# Shaping a nanobody against an NTF2 family protein

The target is a nuclear transport factor 2 (NTF2) family protein from Actinomycetota.

Target sequence: MAKEHPNVMIAREGFEAFEKGDMGWMDEHLSDDVVWHVGGNSKWAGAYEGKAKVLDMFVRQTQAMGSSPDVDIHDILGNDEHVVTLGTARATGPDGSSAEWKYVQVFHIKDGKAVEVWGMAENDAAVDPFLDRLPG

Starting nanobody: QVQLQESGGGLVQPGGSLRLSCAASGTTLSINFVGWYRQAPGKERELVASIVFGGYITYAESVEGRFTISRDNVKNTLYLQMNSLKPEDTAMYYCRDGNYTSWGQGTQVTVSS

This is the structural model for those sequences.
């Protein structure tokens, strides 16, 4: 079958970088004007406009959790304009609470950079209460 | 079995200094999150200082300018330098590594005149 699309390979490298705390991937591969949509109805939900706000959101969320989320990637699919990731995320908060949820992330790609991203859980009821309990 | 061992607490007068240490055994301290929390009697545990993604450092407003978090990856140890201590800093202090959910026993800091 066809070899993996370059945008899929870049996205796979991004998940590896994120696991290591290497924010250089986001700095290189998100457009300066990226819009990142966090789904659901928690206090974290909404659109984060601009690369600096997106990076800040991830830093603050990690501080609020006091933990490293565990992400199992099921598949990464893509073409010239889109990358879609399918997986399961697990997170634990400082109070010992936890959540596990299936998720989809959609990246819009222009000129080799993500210009818009949507993160969506299979079931918001599985994750929103956990996110709302986080400090901050 | 991974364990975090806090040390360096004690009794100190206001204005004094202490250096807390957190030694990790069994595995390397997380690059994604390490931090210091404290809990005074009758209060919830609160984040005091953290290092996120290997370099993003944040302090609670109440300690900014007085406390310094640092890590020594060779010694696999997290530190909290606490200067200009106040009675309000009295608490049990805990370190946290983002790869683990368990809390250690902590180290007591008591600031009294």
């Amino acid at each position: 079958m066809a070899k993996e699309h370059p945008n899929v390979m870049i996205a796979r490298e991004g998940f590896e970088a994120f696991e290591k705390g290497d924010m250089g991937w986001m700095d290189e591969h998100l457009s300066d004007d990226v819009v990142w949509h966090v789904g659901g109805n928690s206090k974290w939900a909404g659109a984060y406009e601009g690369k600096a706000k997106v990076l800040d959101m991830f830093v603050r969320q990690t501080q609020a959790m006091g933990s490293s989320p565990d992400v199992d990637i099921h598949d990464i699919l893509g073409n010239d304009e889109h990358v879609v990731t399918l997986g399961t995320a697990r997170a634990t908060g400082p109070d010992g609470s936890s959540a596990e949820w299936k998720y989809v992330q959609v990246f819009h790609i222009k000129d080799g950079k993500a210009v818009e991203v949507w993160g969506m859980a299979e079931n918001d009821a599985a994750v929103d209460p956990f996110l709302d309990r986080l400090p901050g | 079995q991974v364990q975090l061992q806090e040390s360096g607490g004690g009794l100190v007068q206001p204005g004094g200094s202490l250096r807390l240490s957190c030694a990790a055994s069994g595995t390397t301290l997380s690059i994604n999150f390490v931090g210091w929390y404290r809990q005074a009697p009758g209060k919830e545990r609160e984040l005091v200082a953290s290092i996120v993604f290997g370099g993003y450092i944040t302090y609670a407003e109440s300690v900014e300018g007085r406390f310094t978090i640092s890590r020594d990856n060779v010694k696999n140890t997290l530190y909290l330098q606490m200067n200009s201590l106040k009675p309000e800093d009295t608490a049990m202090y805990y370190c946290r590594d983002g790869n683990y959910t368990s809390w250690g026993q902590g180290t007591q800091v008591t600031v009294s005149s």

The site spans two largely helical stretches of the target, F18–M23 and F58–M65, the G66–S68 loop, and T92–P94. Numbering runs sequentially along each chain, not by an antibody scheme, and substituted residues always belong to the binder. Every structure and binding outcome here is computed rather than measured.

## Step 1: N32D+F33L+V52L+N99S

In CDR1, N32 hydrogen-bonds to target S68 and the G21 backbone. F33 and CDR2's V52 rest against target T62 and Q63, while N99 grazes target S68. Is this variant predicted to be the better binder?

Result: No, predicted far worse. No reliable pose emerges, so the cause is unclear.

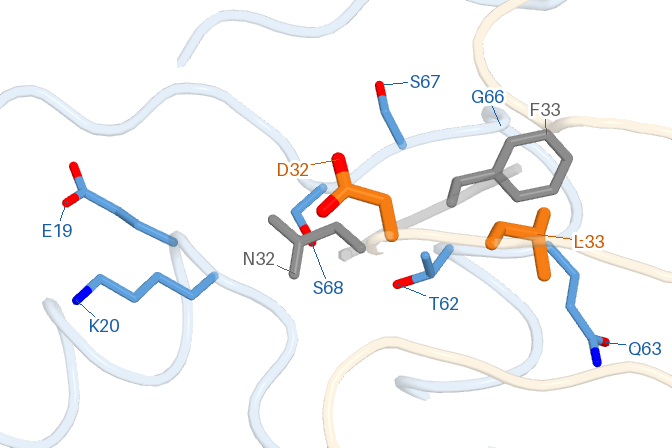
N32D+F33L near target T62, Q63 and S68, with old side chains gray, new ones orange and target residues blue. These views use one predicted model apiece and draw its polar contacts as dashes; some don't hold up in repeat predictions, and the text doesn't count them.

## Step 2: F33I+N99S

F33 covers target T62, Q63 and G66; N99 skims target S68. Would you expect a stronger or weaker binder?

Result: Weaker, by prediction. I33 trades target Q63 for S67, and binder R96 and W103 lose hydrogen bonds to the target backbone. A flat ring may seat the binder better than a branched chain, though N99S could contribute.

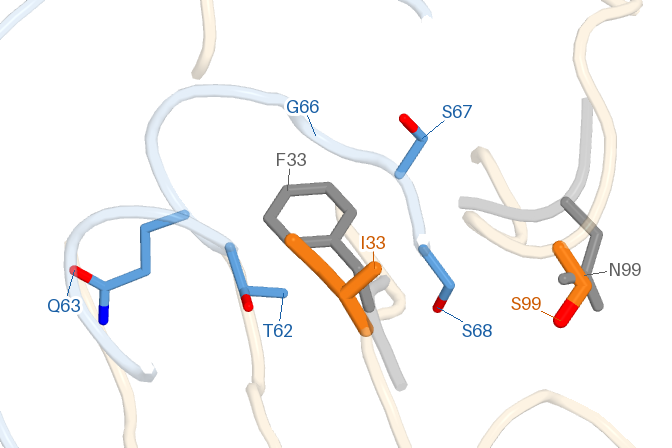
F33I+N99S beside target T62, Q63 and G66–S68.

## Step 3: S50Q+G98L

S50 brushes target Q63, and CDR3's G98 bonds backbone to backbone with target S68. Does this pair weaken or strengthen the association?

Result: It greatly weakens predicted association, leaving no dependable pose. Leucine may crowd the target loop where glycine fits, but neither substitution is tested alone.

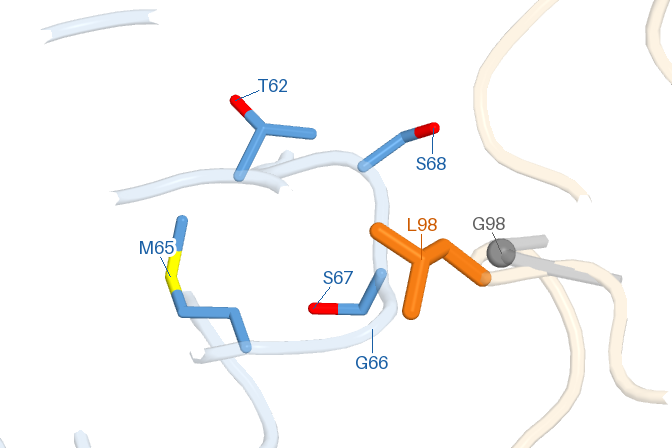
G98L, overlaid on the earlier pose, near target M65–S68.

## Step 4: N32H+F33L

N32 hydrogen-bonds to target G21 and S68, and F33 lies against target T62, Q63 and G66. Which bin fits: stronger binder, weaker binder, or no change?

Result: A much weaker predicted binder, with uncertain placement. Histidine may not reproduce the amide's bonding geometry, or leucine the ring's broad face.

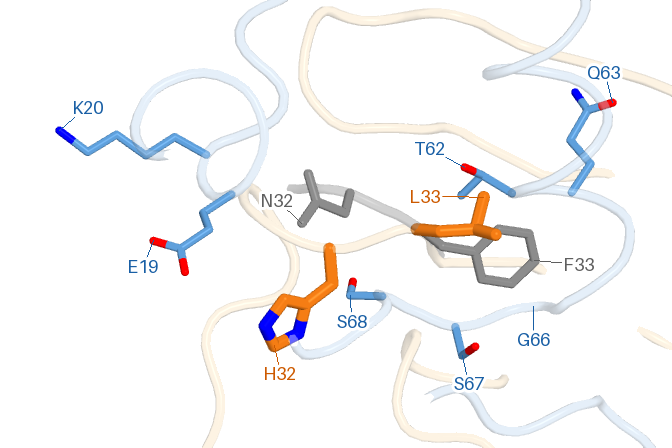
N32H+F33L, overlaid on the earlier pose, near target T62, Q63 and S68.

## Step 5: N32I+F33Y+Y100S+T101G

N32 and F33 meet the target loop at S68 and G66. In CDR3, T101 touches target T92, while Y100 has no lasting partner. Do these substitutions disrupt association?

Result: Yes, predicted association is severely disrupted. I32 still touches target S68 but forms no hydrogen bonds, Y33 loses target T62, and S100 and G101 make no lasting contact. Losing the amide is a plausible cause.

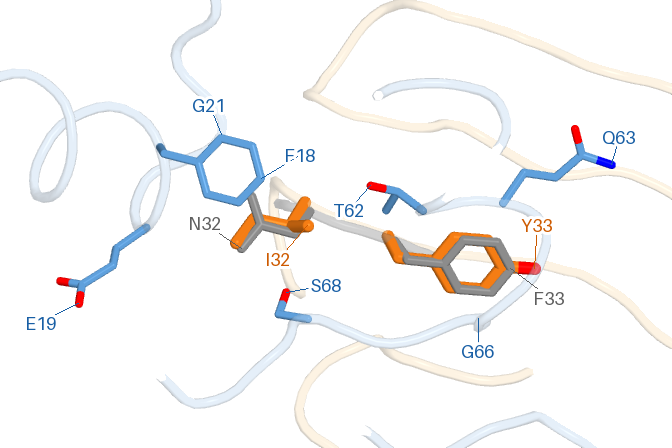
N32I+F33Y among target G21, T62, Q63 and S68.

## Step 6: S30V+T58F

CDR1's S30 grazes target S68, and CDR2's T58 hydrogen-bonds to target Q63. Is binding impaired?

Result: Not at all; predicted binding is enhanced, and this becomes the working design. Binder F58 gives up the hydrogen bond but lies against target Q63, joined by framework L47. V30 has no stable contact. Broader packing around the glutamine may outweigh the lost bond.

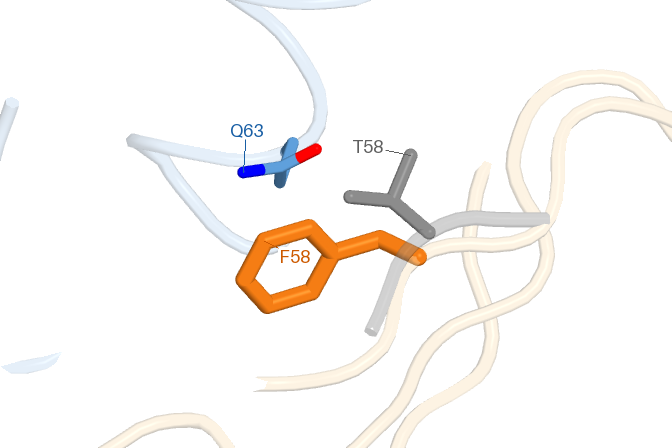
T58F beside target Q63.

## Step 7: I31L+N32H+V52N+G98L

I31 now touches target G21, and N32 bonds to target F18 and S68. V52 meets target V59, T62 and Q63, while G98 skims the target loop. Is this variant predicted to bind better?

Result: No, predicted far worse, without a credible pose. Added bulk at 32 and 98, or polarity at 52, could be responsible.

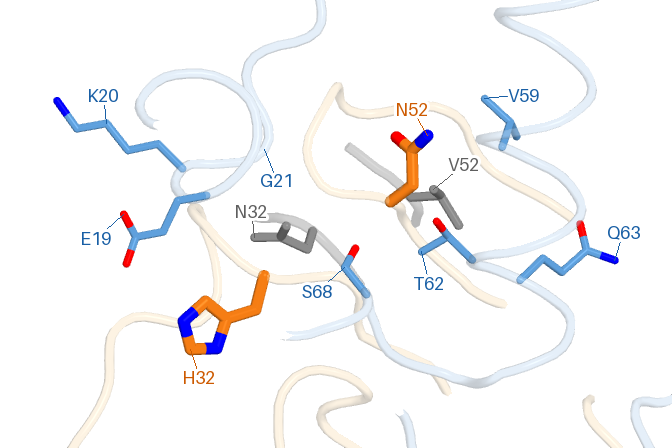
N32H+V52N, overlaid on the earlier pose, near target G21, V59, T62 and S68.

## Step 8: F58Q+T101E

Binder F58 rests on target Q63, and T101 on target T92. Would you call the variant a stronger or weaker binder?

Result: Much weaker, as modelled, with no settled pose. Flexible polar side chains may replace these packing contacts poorly.

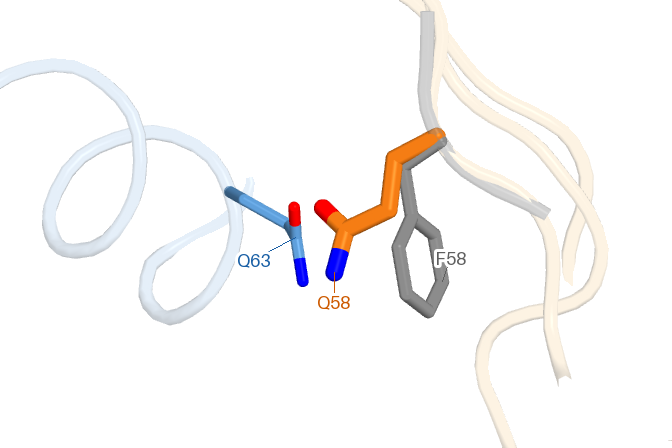
F58Q, overlaid on the earlier pose, beside target Q63.

## Step 9: F58H+G98R

Binder F58 covers target Q63, while G98 lightly touches target G66–S68. Does this pair weaken or strengthen the association?

Result: It sharply weakens predicted association, and placement becomes unreliable. Arginine may lack room beside the loop, and histidine offers a smaller, more polar ring.

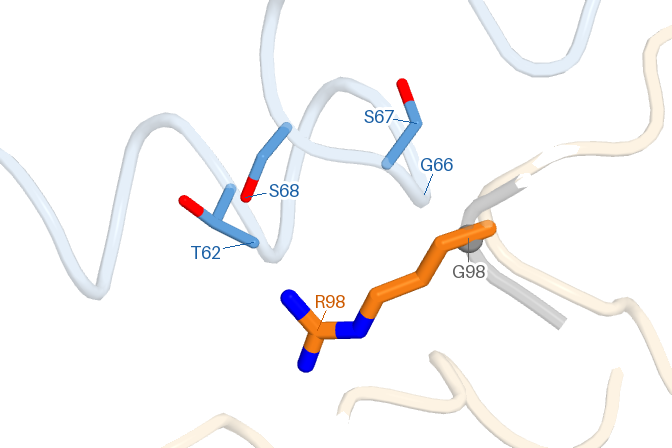
G98R, overlaid on the earlier pose, near target T62 and G66–S68.

## Step 10: F58T+R96S

Binder F58 contacts target Q63, and CDR3's R96 hydrogen-bonds to the target G66 backbone. Stronger binder, weaker binder, or no change?

Result: A far weaker predicted binder, lacking a trustworthy pose. The starting design accommodates T58, so suspicion falls on R96S: serine is probably too short to reach that backbone.

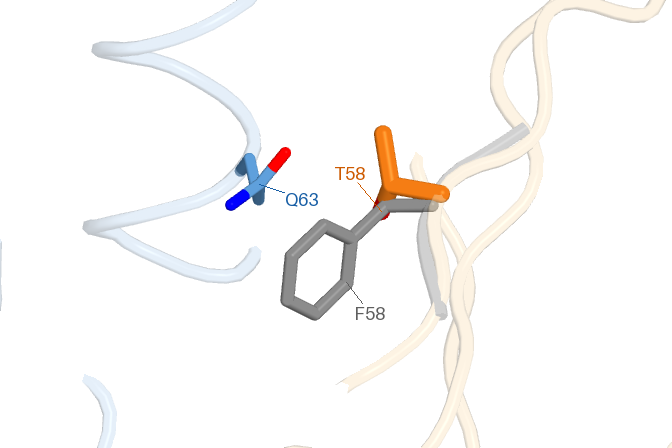
F58T, overlaid on the earlier pose, beside target Q63.

## Step 11: F53W+F58K

CDR2's F53 nestles among target F18, G21, M23, F58, V59 and T62. The binder's own F58 meets target Q63. Does this pair disrupt association?

Result: Yes, predicted association is badly disrupted, with no convincing pose. Tryptophan may overfill the largely hydrophobic pocket, though lysine could also be costly.

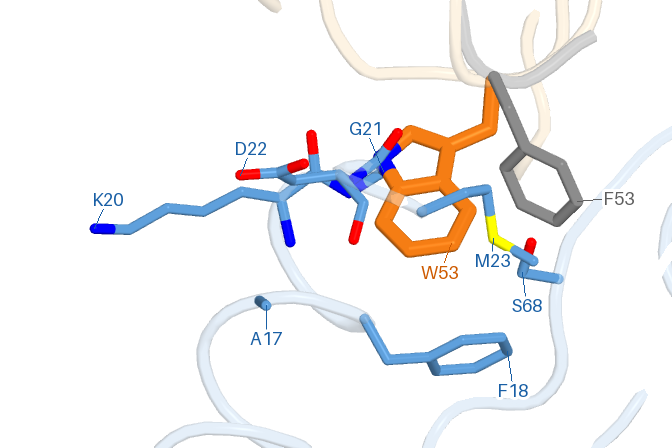
F53W, overlaid on the earlier pose, near target F18, G21 and M23.

## Step 12: Y56P+F58L

Binder Y56 and F58 lean on target V59 and Q63, respectively, a helical turn apart. Is binding impaired?

Result: Yes, predicted binding is heavily impaired, and the pose is uncertain. Both rings disappear, and proline may also distort CDR2.

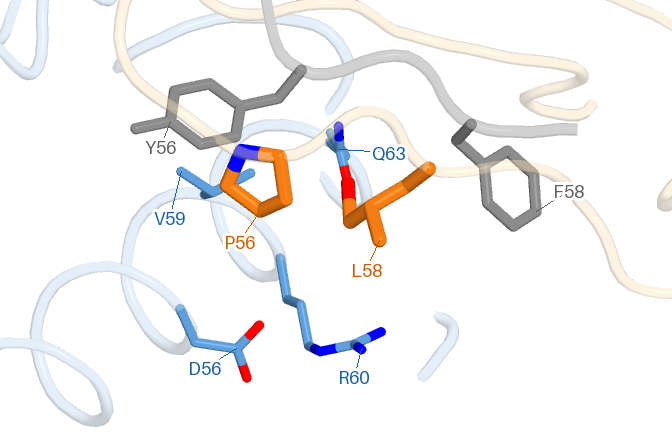
Y56P+F58L near target V59, R60 and Q63.

## Step 13: G55E+Y100T

Neither G55 in CDR2 nor Y100 in CDR3 consistently touches the target. Is this variant predicted to be the better binder?

Result: Yes, predicted better, and both substitutions join the working design. Neither new residue engages the target, and binder N32 loses its bond to target F18, so the contacts do not explain the gain.

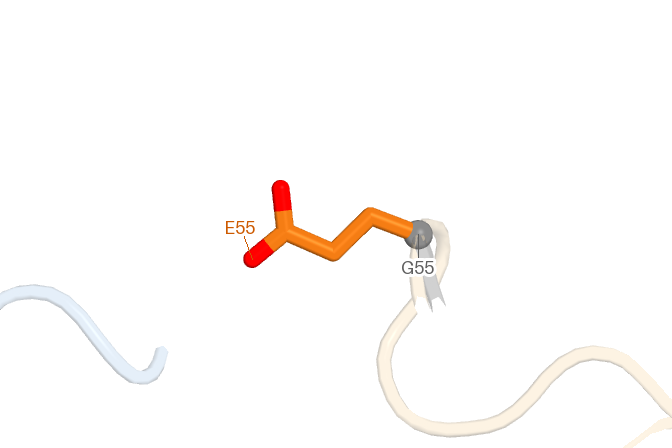
G55E, with no target residue close enough to draw.

## Step 14: T28I+I31P+N99K+T101G

I31 rests against target G21; T28, N99 and T101 currently lack stable partners. Would you expect a stronger or weaker binder?

Result: Stronger, by prediction, and all four enter the working design. K99 forms a salt bridge with target E19, P31 retains target G21, G101 grazes target T92, and I28 stays unengaged. Binder N32 and R96 gain hydrogen bonds to the target backbone. Charge pairing and a stiffer CDR1 may both help, but neither is isolated.

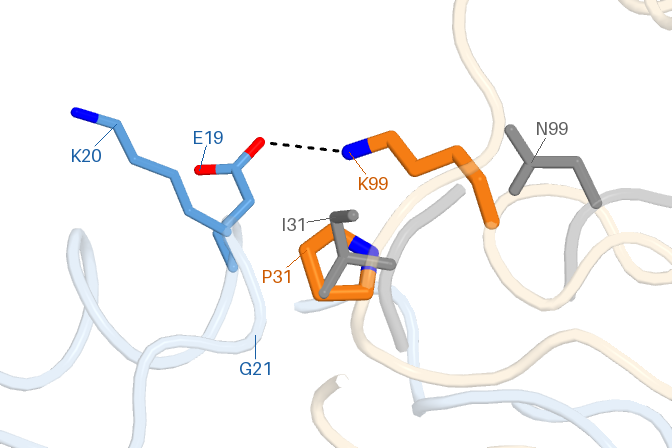
I31P+N99K beside target E19, K20 and G21.

## Step 15: N32A+F58S+D97S+G98P

N32 bonds to target F18, G21 and S68, and binder F58 covers target Q63. D97 brushes target G66, while G98 pairs with the target S68 backbone. Does this set weaken or strengthen the association?

Result: It greatly weakens predicted association. A32 and S58 keep only glancing contacts, and S97 disengages. P98 meets target S67 but loses the backbone bond, possibly because proline lacks a backbone NH and restricts the loop's shape.

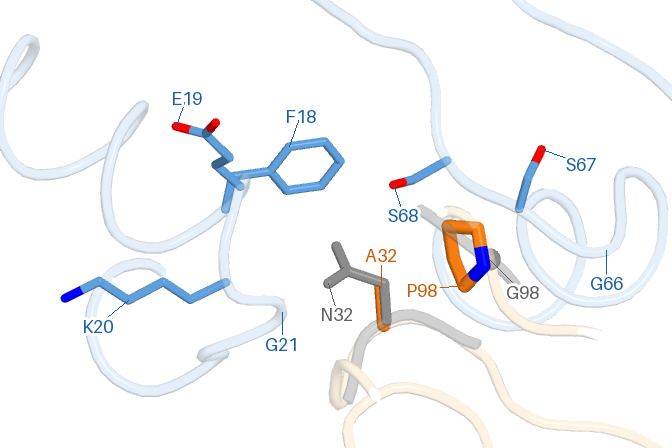
N32A+G98P near target F18, G21, S67 and S68.

## Step 16: S50A+R96Y

S50 grazes target Q63, while R96 hydrogen-bonds to target T92 and the M65 and G66 backbones. Which bin fits: stronger binder, weaker binder, or no change?

Result: A far weaker predicted binder. A50 loses contact, and Y96 merely skims target G66 and S67. Tyrosine probably cannot replace arginine's fan of hydrogen-bond donors.

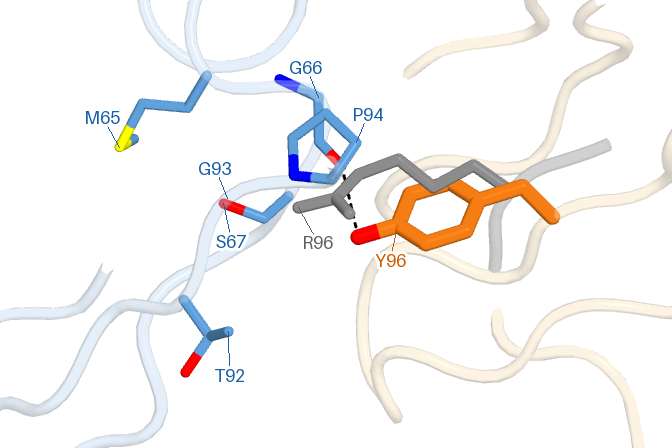
R96Y near target M65, G66, S67 and T92.

## What this target wants

The best design comes from step 14 and carries T28I+S30V+I31P+G55E+T58F+N99K+Y100T+T101G. It is predicted to bind far better than the start, with a confidently modelled interface.

Final sequence: QVQLQESGGGLVQPGGSLRLSCAASGTILVPNFVGWYRQAPGKERELVASIVFGEYIFYAESVEGRFTISRDNVKNTLYLQMNSLKPEDTAMYYCRDGKTGSWGQGTQVTVSS

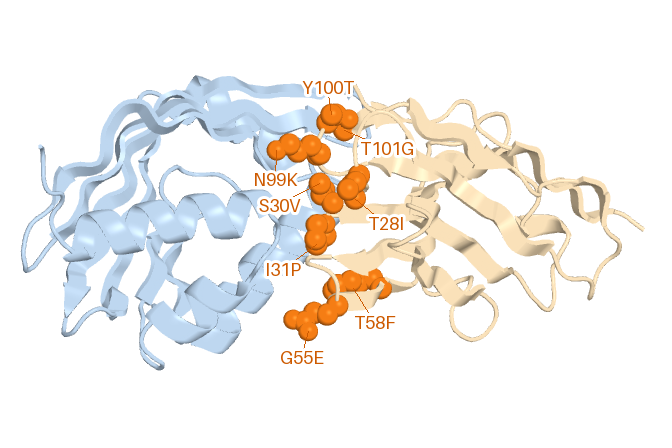
The whole complex, with the target pale blue, the binder pale orange and substituted side chains as orange spheres.

Against the target's helices, the predictions favor hydrophobic and aromatic binder residues: F53 in the pocket, with F33, V52, Y56 and F58 along the target's V59–Q63 face. In the framework, L47 adds packing at target Q63, and Y37 and W103 at target P94.

They also favor specific polar contacts: a small amide at binder position 32, arginine at 96 to reach the target backbone, and glycine at 98 beside target S68. Lysine at 99, facing target E19, and proline at 31 belong to a favorable combination.

Because substitutions always come in groups, individual preferences remain inferences. With that caution, the predictions argue against replacing binder N32 or R96, removing the rings at 33, 56 or 58, enlarging 53, or adding bulk at 98.